# Substitutions in a minibinder against a ParE-like toxin

The starting design is a 91-residue minibinder that lays its β-sheet against a ParE-like toxin domain, from a type II toxin-antitoxin system of the Microgenomates group.

Target sequence: MEIEISSHFLRRVKKLTPSEQRNLSEKIEVFRKDPYDSQLKTHALRGRLRGLFAFSLNYSKRVIFTYIGKNKALLLDLGSHEEVYV

Starting design: MSLEEKALELARKILKEIAEEYELDIELEPASIGQEDENTIVLNYSIKPKGKPDASAVGIVFYIKRKNGKYYIEVEIYKNGKKEKRKYIEN

Computed backbone of the complex, before any changes:
């Protein structure tokens, strides 16, 4: 799986702790190999967020993404459930 | 009018043009909304090509910044493995 990153996602990453950034890097490499690896708990979002997907960074934070190609994903946002839901 | 409401208004005008240009389904509501600071709204859209439910989505991200009574708009369009930027200024 190839990955594109929105400018917003990148700015969110810069505000993570160093520990969270390392964890994100590890989860991204898992995602590149298999977006549906059980560690990620990848799932489609419902309602207004239909067309978006999420994977877990840790127990409180998630990455929001969409597929923009057969083998490419766009990372859009990250944060807690309340920070990334509309 | 709030910054979010103004951002949605501005984005909808531009989104209609982009959707017509690239033959996308018309989806005027963003899939998600972010805010980077008190003057900057982010609107995320994921939109399929019209009549092609199995096609890859086009990612469209709006950055609407309010500064000195003007609105600066940057749009990132992610289509077919390519990234395109467009910029607008509204008074």
């Amino acid at each position: 799986m190839e990955i594109e990153i929105s400018s917003h996602f990148l700015r969110r990453v810069k505000k993570l702790t160093p520990s969270e950034q390392r964890n994100l890097s590890e989860k991204i490499e898992v995602f590149r190999k298999d977006p549906y690896d059980s560690q990620l708990k990848t799932h489609a979002l419902r309602g207004r967020l239909r067309g978006l997907f999420a994977f877990s960074l840790n127990y409180s934070k998630r990455v929001i993404f969409t597929y923009i190609g057969k083998n490419k994903a766009l990372l859009l946002d990250l944060g807690s459930h309340e920070e990334v839901y509309v | 009018m709030s910054l979010e409401e103004k951002a949605l208004e501005l984005a909808r005008k531009i989104l209609k043009e982009i959707a017509e240009e690239y033959e996308l389904d018309i989806e005027l509501e963003p899939a998600s909304i972010g805010q980077e600071d008190e003057n900057t709204i982010v609107l995320n859209y994921s939109i399929k090509p019209k009549g092609k439910p199995d096609a890859s989505a086009v990612g469209i991200v709006f950055y609407i910044k309010r500064k000195n009574g003007k609105y600066y708009i940057e749009v990132e369009i992610y289509k077919n493995g390519k990234k395109e930027k467009r910029k607008y200024i509204e008074n």

At a target helix, binder Glu36, Val42, Tyr63 and Glu76 gather around Ser7, His8 and Arg11. Binder Ala31, Asn44, Ser46 and Tyr78 meet the target's strands at Leu52, Leu76, Thr66 and Leu74, respectively.

All structures and binding changes here are computational predictions, not observations. Each trial modifies the baseline, the best design so far, and substitutions are always in the binder.

## Trial 1: valine 42 to serine

Val42, on the second strand, packs against target His8. With serine there, predicted affinity is much lower, and no reliable complex emerges. A small polar side chain probably cannot replace valine's nonpolar support for the histidine ring.

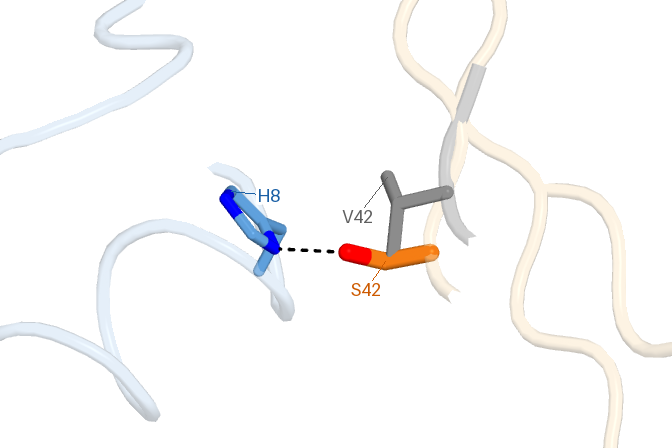
Valine 42 to serine near target His8, with the old side chain gray, the new one orange and target residues blue. These views use one predicted model apiece and draw its polar contacts as dashes; a bond that most other predictions lack is treated as absent in the text.

## Trial 2: alanine 31 to lysine, glutamate 36 to aspartate, valine 61 to glutamine

On the first strand, Ala31 rests on target Leu52, while Glu36 hydrogen-bonds to target His8, forms a salt bridge with Arg11 and packs against both. Val61 grazes target Ser6 and Leu76. The variant is a poorer predicted binder.

Lys31 and Gln61 add hydrogen bonds, but the shorter Asp36 pairs with target Lys15 instead of Arg11 and loses the bond to His8. Binder Tyr63 also loses its bonds to the target backbone. The new contacts apparently fail to make up for these losses.

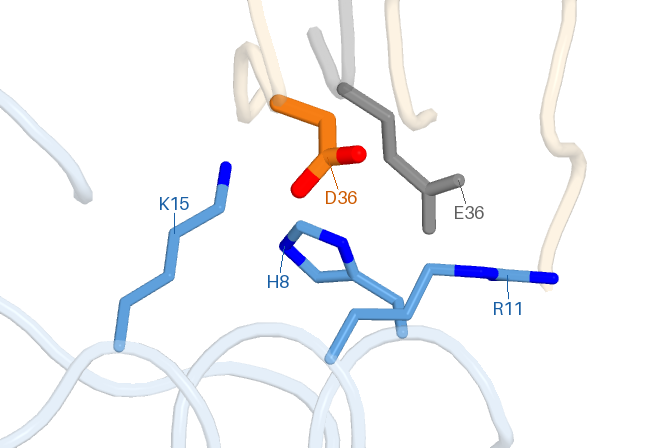
Glutamate 36 to aspartate, with target His8, Arg11 and Lys15.

## Trial 3: glutamate 36 to aspartate, tyrosine 63 to phenylalanine, tyrosine 78 to lysine

Next to Glu36's contacts, Tyr63 on the third strand hydrogen-bonds to the backbone of target Ser7 and His8. Tyr78, on the fourth, lies against target Glu4 and Leu74. The modelled interaction gets much weaker, and the binder's placement becomes uncertain. A shorter acid, a missing hydroxyl and a lost aromatic ring could each contribute.

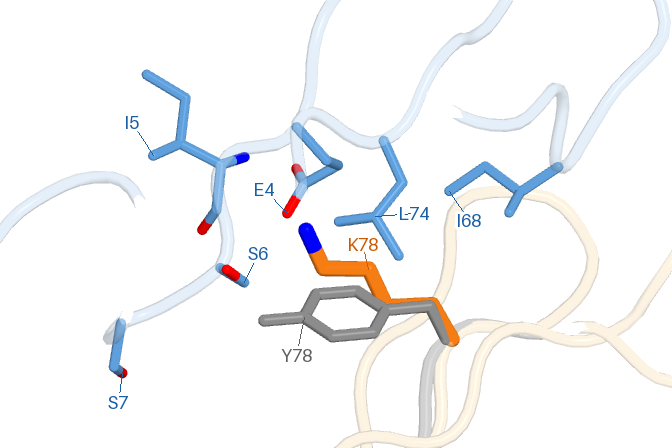
Tyrosine 78 to lysine, laid onto the earlier pose, with target Glu4, Ser6, Ser7 and Leu74 among the residues shown.

## Trial 4: alanine 57 to aspartate, tyrosine 78 to phenylalanine, asparagine 80 to histidine

Ala57, in a loop, skims target Thr66, Tyr67 and Ile68. Tyr78 covers target Glu4 and Leu74, and Asn80 has no lasting partner. Predicted affinity is far lower, with no trustworthy pose. Phenylalanine keeps the ring, so even a conservative change may matter here, but either loop substitution could equally be responsible.

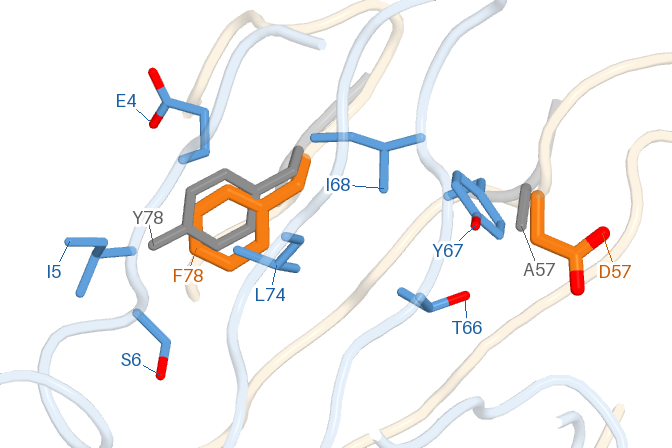
Tyrosine 78 to phenylalanine and alanine 57 to aspartate, overlaid on the earlier pose near target Glu4, Tyr67, Ile68 and Leu74.

## Trial 5: alanine 31 to threonine

Ala31 presents its methyl group to target Leu52. Threonine makes a much poorer predicted binder that lacks a well-defined pose. Size alone is an unlikely cause, since lysine still packed there in trial 2. Threonine's branch and hydroxyl, both close to the backbone, may sit badly against the leucine.

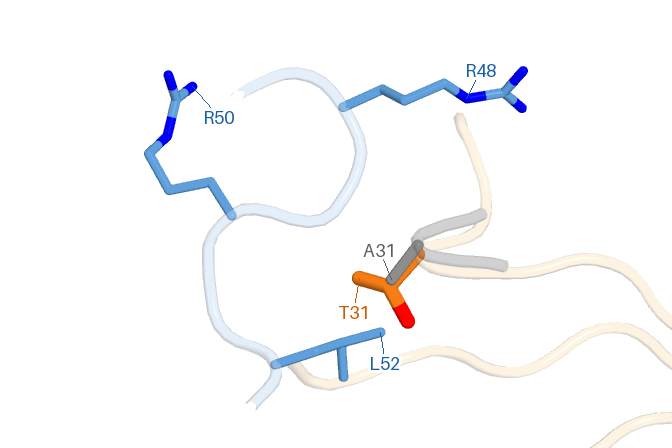
Alanine 31 to threonine, with target Arg48, Arg50 and Leu52.

## Trial 6: alanine 57 to serine, glycine 59 to tyrosine, tyrosine 63 to histidine

Ala57 and Gly59 both lightly touch target Ile68, with Gly59 also near target Leu74. Tyr63 bonds to the target's helix backbone. The modelled interaction gets far weaker, and no convincing arrangement is found. A large ring replacing glycine could crowd the target's strands, though its effect cannot be separated from the others.

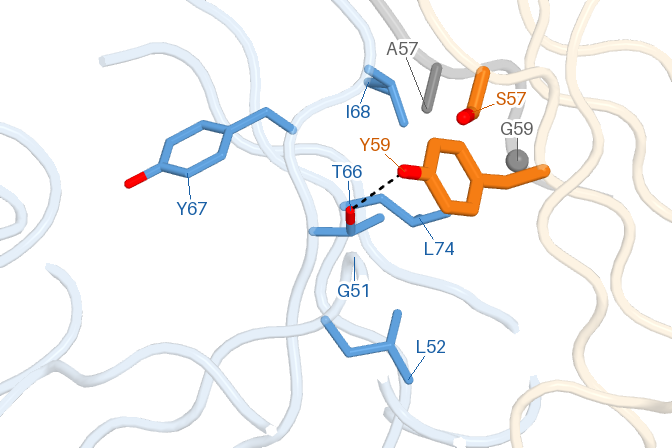
Glycine 59 to tyrosine and alanine 57 to serine, near target Leu52, Thr66, Ile68 and Leu74.

## Trial 7: glutamate 36 to lysine

Glu36 offers its carboxylate to target His8 and Arg11. After this charge reversal, predicted affinity is sharply lower and the docking is unreliable. Lysine cannot pair with arginine, and is probably repelled by a helix that also carries target Arg12 and Lys15.

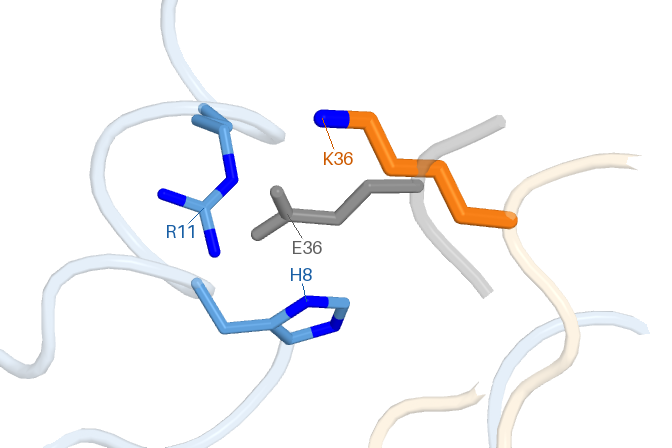
Glutamate 36 to lysine, with target His8 and Arg11.

## Trial 8: glutamate 76 to serine

Glu76, on the fourth strand, hydrogen-bonds to target Ser7. The serine variant is a far poorer predicted binder, without a settled position on the target. Serine is uncharged and probably too short to preserve the bond.

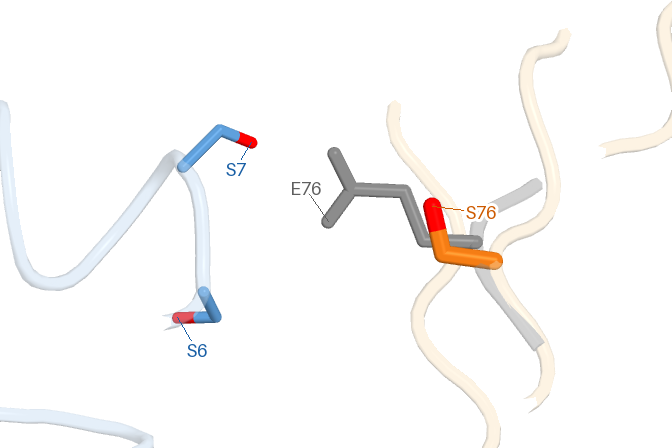
Glutamate 76 to serine, with target Ser6 and Ser7.

## Trial 9: glycine 81 to asparagine

Gly81 lies in the loop after the fourth strand, just brushing target Lys72. Predicted affinity is much higher with asparagine, and this design becomes the baseline.

Asn81 itself makes no persistent contact. Its neighbor Asn80, however, now packs against target Gly69 and uses its backbone to hydrogen-bond with target Lys72 and the backbone of Ile68. Asparagine suits tight turns while being less flexible than glycine, so it may steady the loop in a useful shape.

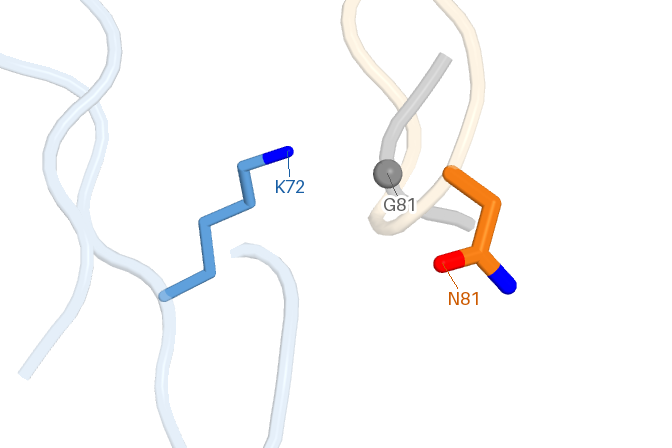
Glycine 81 to asparagine, with target Lys72.

## Trial 10: glutamate 76 to glutamine

In the new baseline, Glu76 bonds to both the side chain and the backbone of target Ser7. The modelled interaction gets much weaker. Gln76 only grazes the serine, although binder Tyr63 now packs against it. Glutamine matches glutamate in length, so this trial and trial 8 together suggest that the site needs a charged hydrogen-bond acceptor.

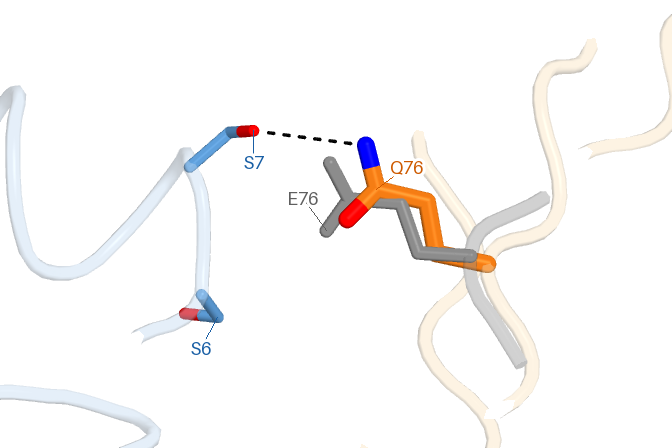
Glutamate 76 to glutamine, with target Ser6 and Ser7.

## Trial 11: alanine 57 to isoleucine, tyrosine 63 to glutamate, lysine 79 to arginine

Ala57 and Lys79 make glancing contact with target Ile68, and Tyr63 bonds to the backbone of target Ser7 and His8. The result is a much poorer predicted binder.

Glu63 trades those bonds for a salt bridge with target Arg11, while Ile57 and Arg79 add nothing. Binder Ser46 stops packing on target Thr66, and binder Ser56 leaves target Ile68 and Gly69. Looser contact along this target strand may outweigh the new charge pair.

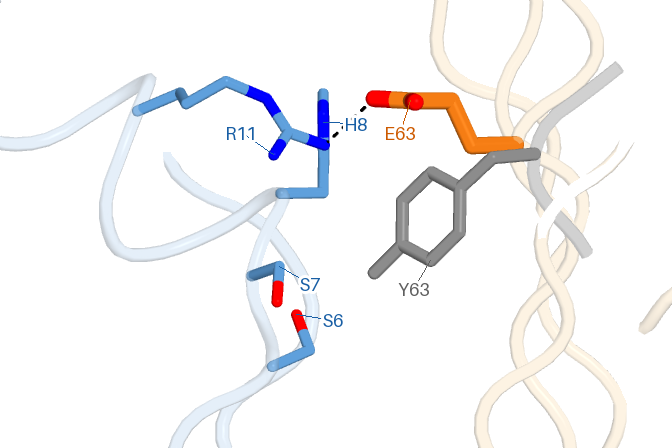
Tyrosine 63 to glutamate, with target Ser6, Ser7, His8 and Arg11.

## Trial 12: alanine 57 to lysine, tyrosine 63 to alanine, lysine 83 to arginine

Ala57 skims target Tyr67 and Ile68, Tyr63 holds target Ser7 and His8, and Lys83 on the fifth strand grazes target Glu4 and Ile5. The modelled interaction gets stronger, so all three substitutions join Asn81 in the baseline.

Lys57 reaches the backbone of target Leu49 and Arg50, whereas Ala63 and Arg83 scarcely touch the target. Binder Glu4 and the Ile33 backbone gain hydrogen bonds to target Tyr85, and the binder's Pro30 backbone gains one to target Arg50. Binder Tyr78 leaves target Glu4. Removing the bulky Tyr63 may let the sheet settle differently, but no single substitution can be credited.

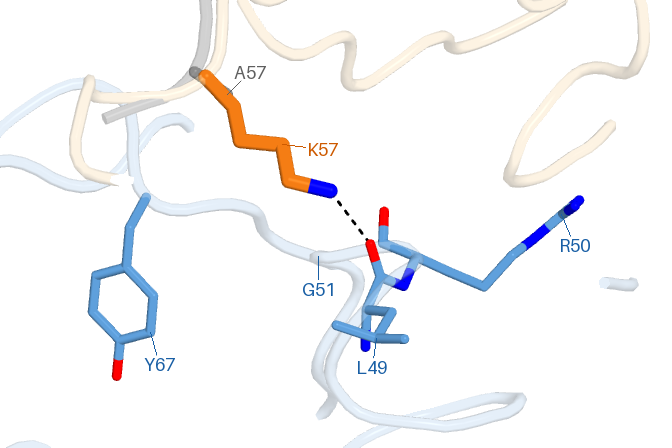
Alanine 57 to lysine, with target Leu49, Arg50, Gly51 and Tyr67.

## Trial 13: valine 42 to isoleucine

Val42 still sits against target His8. With one extra carbon, predicted affinity is far lower. Ile42 keeps that contact, and binder Val61 and Tyr78 gain contacts nearby, but hydrogen bonds to target Lys15, Leu49 and Arg50 disappear. The added bulk may shift the whole binder. Since serine also fared badly, the site seems to select for both size and nonpolar character.

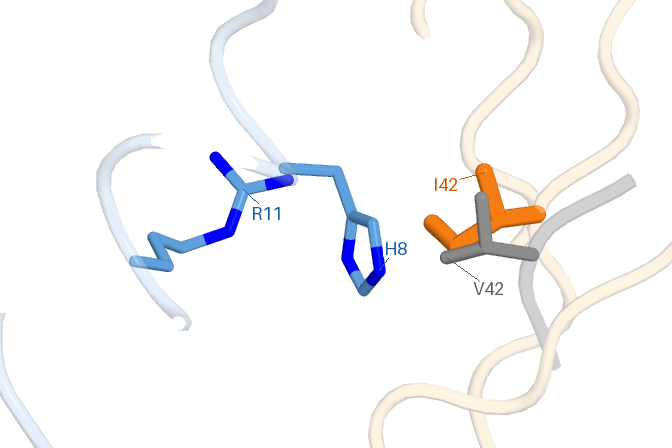
Valine 42 to isoleucine, with target His8 and Arg11.

## Trial 14: glutamate 27 to arginine, glutamate 36 to arginine, tyrosine 78 to serine

Glu27, in a loop, has no regular partner. Glu36 engages target His8 and Arg11, plus Lys15 through its own backbone, and Tyr78 packs on target Ser6 and Leu74. This is a far poorer predicted binder, with no dependable pose. Charge reversal at position 36 could suffice, as in trial 7, and losing the Tyr78 ring may add to it.

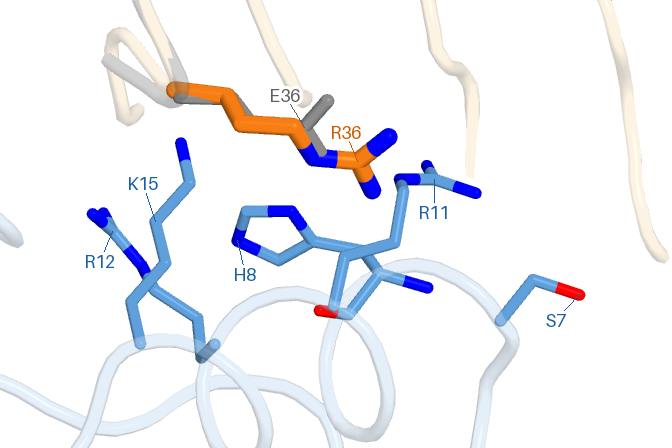
Glutamate 36 to arginine, placed on the earlier pose beside target His8, Arg11, Arg12 and Lys15.

## Trial 15: glutamate 4 to isoleucine, glutamate 29 to arginine, glutamate 36 to serine

Binder Glu4, in the helix, hydrogen-bonds to target Tyr85. Glu29 brushes target Arg50, and Glu36 pairs with target Arg11. The modelled interaction gets much weaker, leaving the binding mode unresolved. Three acids are removed at once, two of them beside target arginines, so poorer charge matching is a plausible cause.

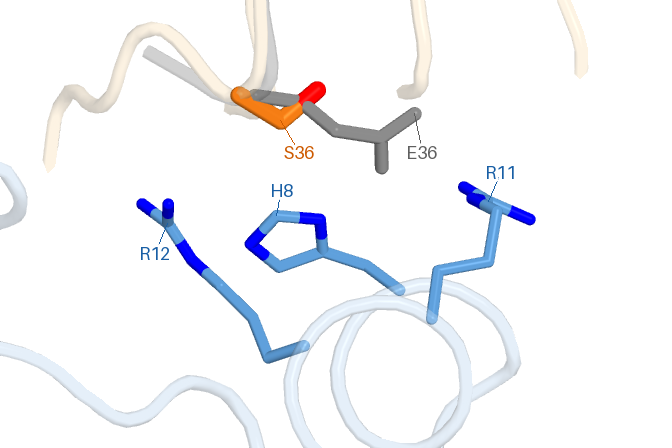
Glutamate 36 to serine, overlaid on the earlier pose with target His8, Arg11 and Arg12.

## Trial 16: glutamate 27 to glutamine

Glu27 makes no sustained contact with the target. Predicted affinity is about the same, and the baseline keeps glutamate. Gln27 finds no partner either, which suggests that this charge contributes little.

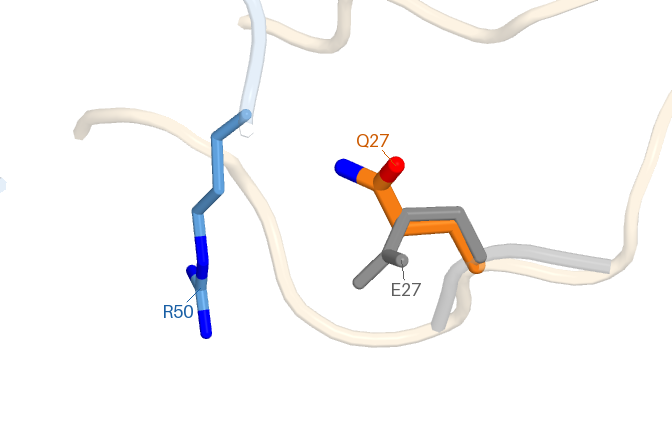
Glutamate 27 to glutamine, with target Arg50.

## Trial 17: lysine 57 to methionine

Lys57 hydrogen-bonds to the backbone of target Leu49 and Arg50. The modelled interaction is essentially unchanged, and lysine stays. Met57 gives up those bonds but forms a backbone-to-backbone bond with target Tyr67. This may compensate, and it suggests that the lysine's charge is not essential to the gain in trial 12.

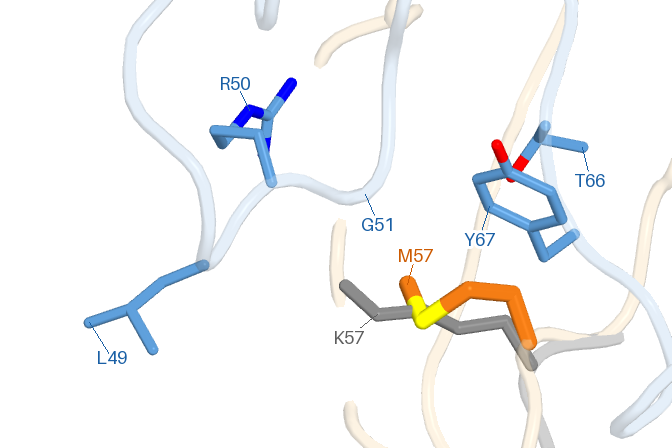
Lysine 57 to methionine, with target Leu49, Arg50, Thr66 and Tyr67.

## The final design

The best design comes from trial 12 and carries Lys57, Ala63, Asn81 and Arg83. It is a far better predicted binder than the start, and its interface is modelled with confidence.

Final design: MSLEEKALELARKILKEIAEEYELDIELEPASIGQEDENTIVLNYSIKPKGKPDASKVGIVFAIKRKNGKYYIEVEIYKNNKREKRKYIEN

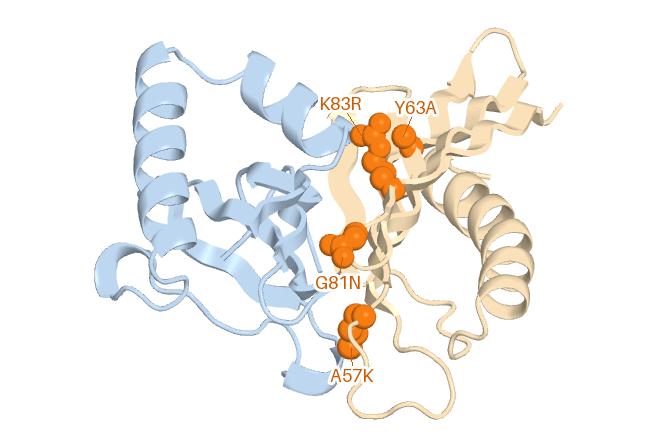
The final complex, with the target pale blue, the binder pale orange and side chains that differ from the start as orange spheres.

## What this target wants

The predictions favor three binder residues at the target's Ser7, His8 and Arg11 patch: glutamate at 36, glutamate at 76 and valine at 42. They disfavor a positive charge at 36, a neutral side chain at 76, and either serine or the bulkier isoleucine at 42.

Against the target's strands, they favor alanine over threonine at binder position 31. Binder Asn44 and Ser46 keep their contacts but are untested. Tyr78 is worth retaining over target Leu74, although it was only ever changed alongside other residues.

In the binder's loops, asparagine is favored at 81, apparently for positioning its neighbor, and either lysine or methionine serves at 57. Position 63 can be as small as alanine, at least alongside Lys57 and Arg83. Overall, the predictions favor adding backbone hydrogen bonds around the rim while leaving the central acids and the fit against target His8 intact.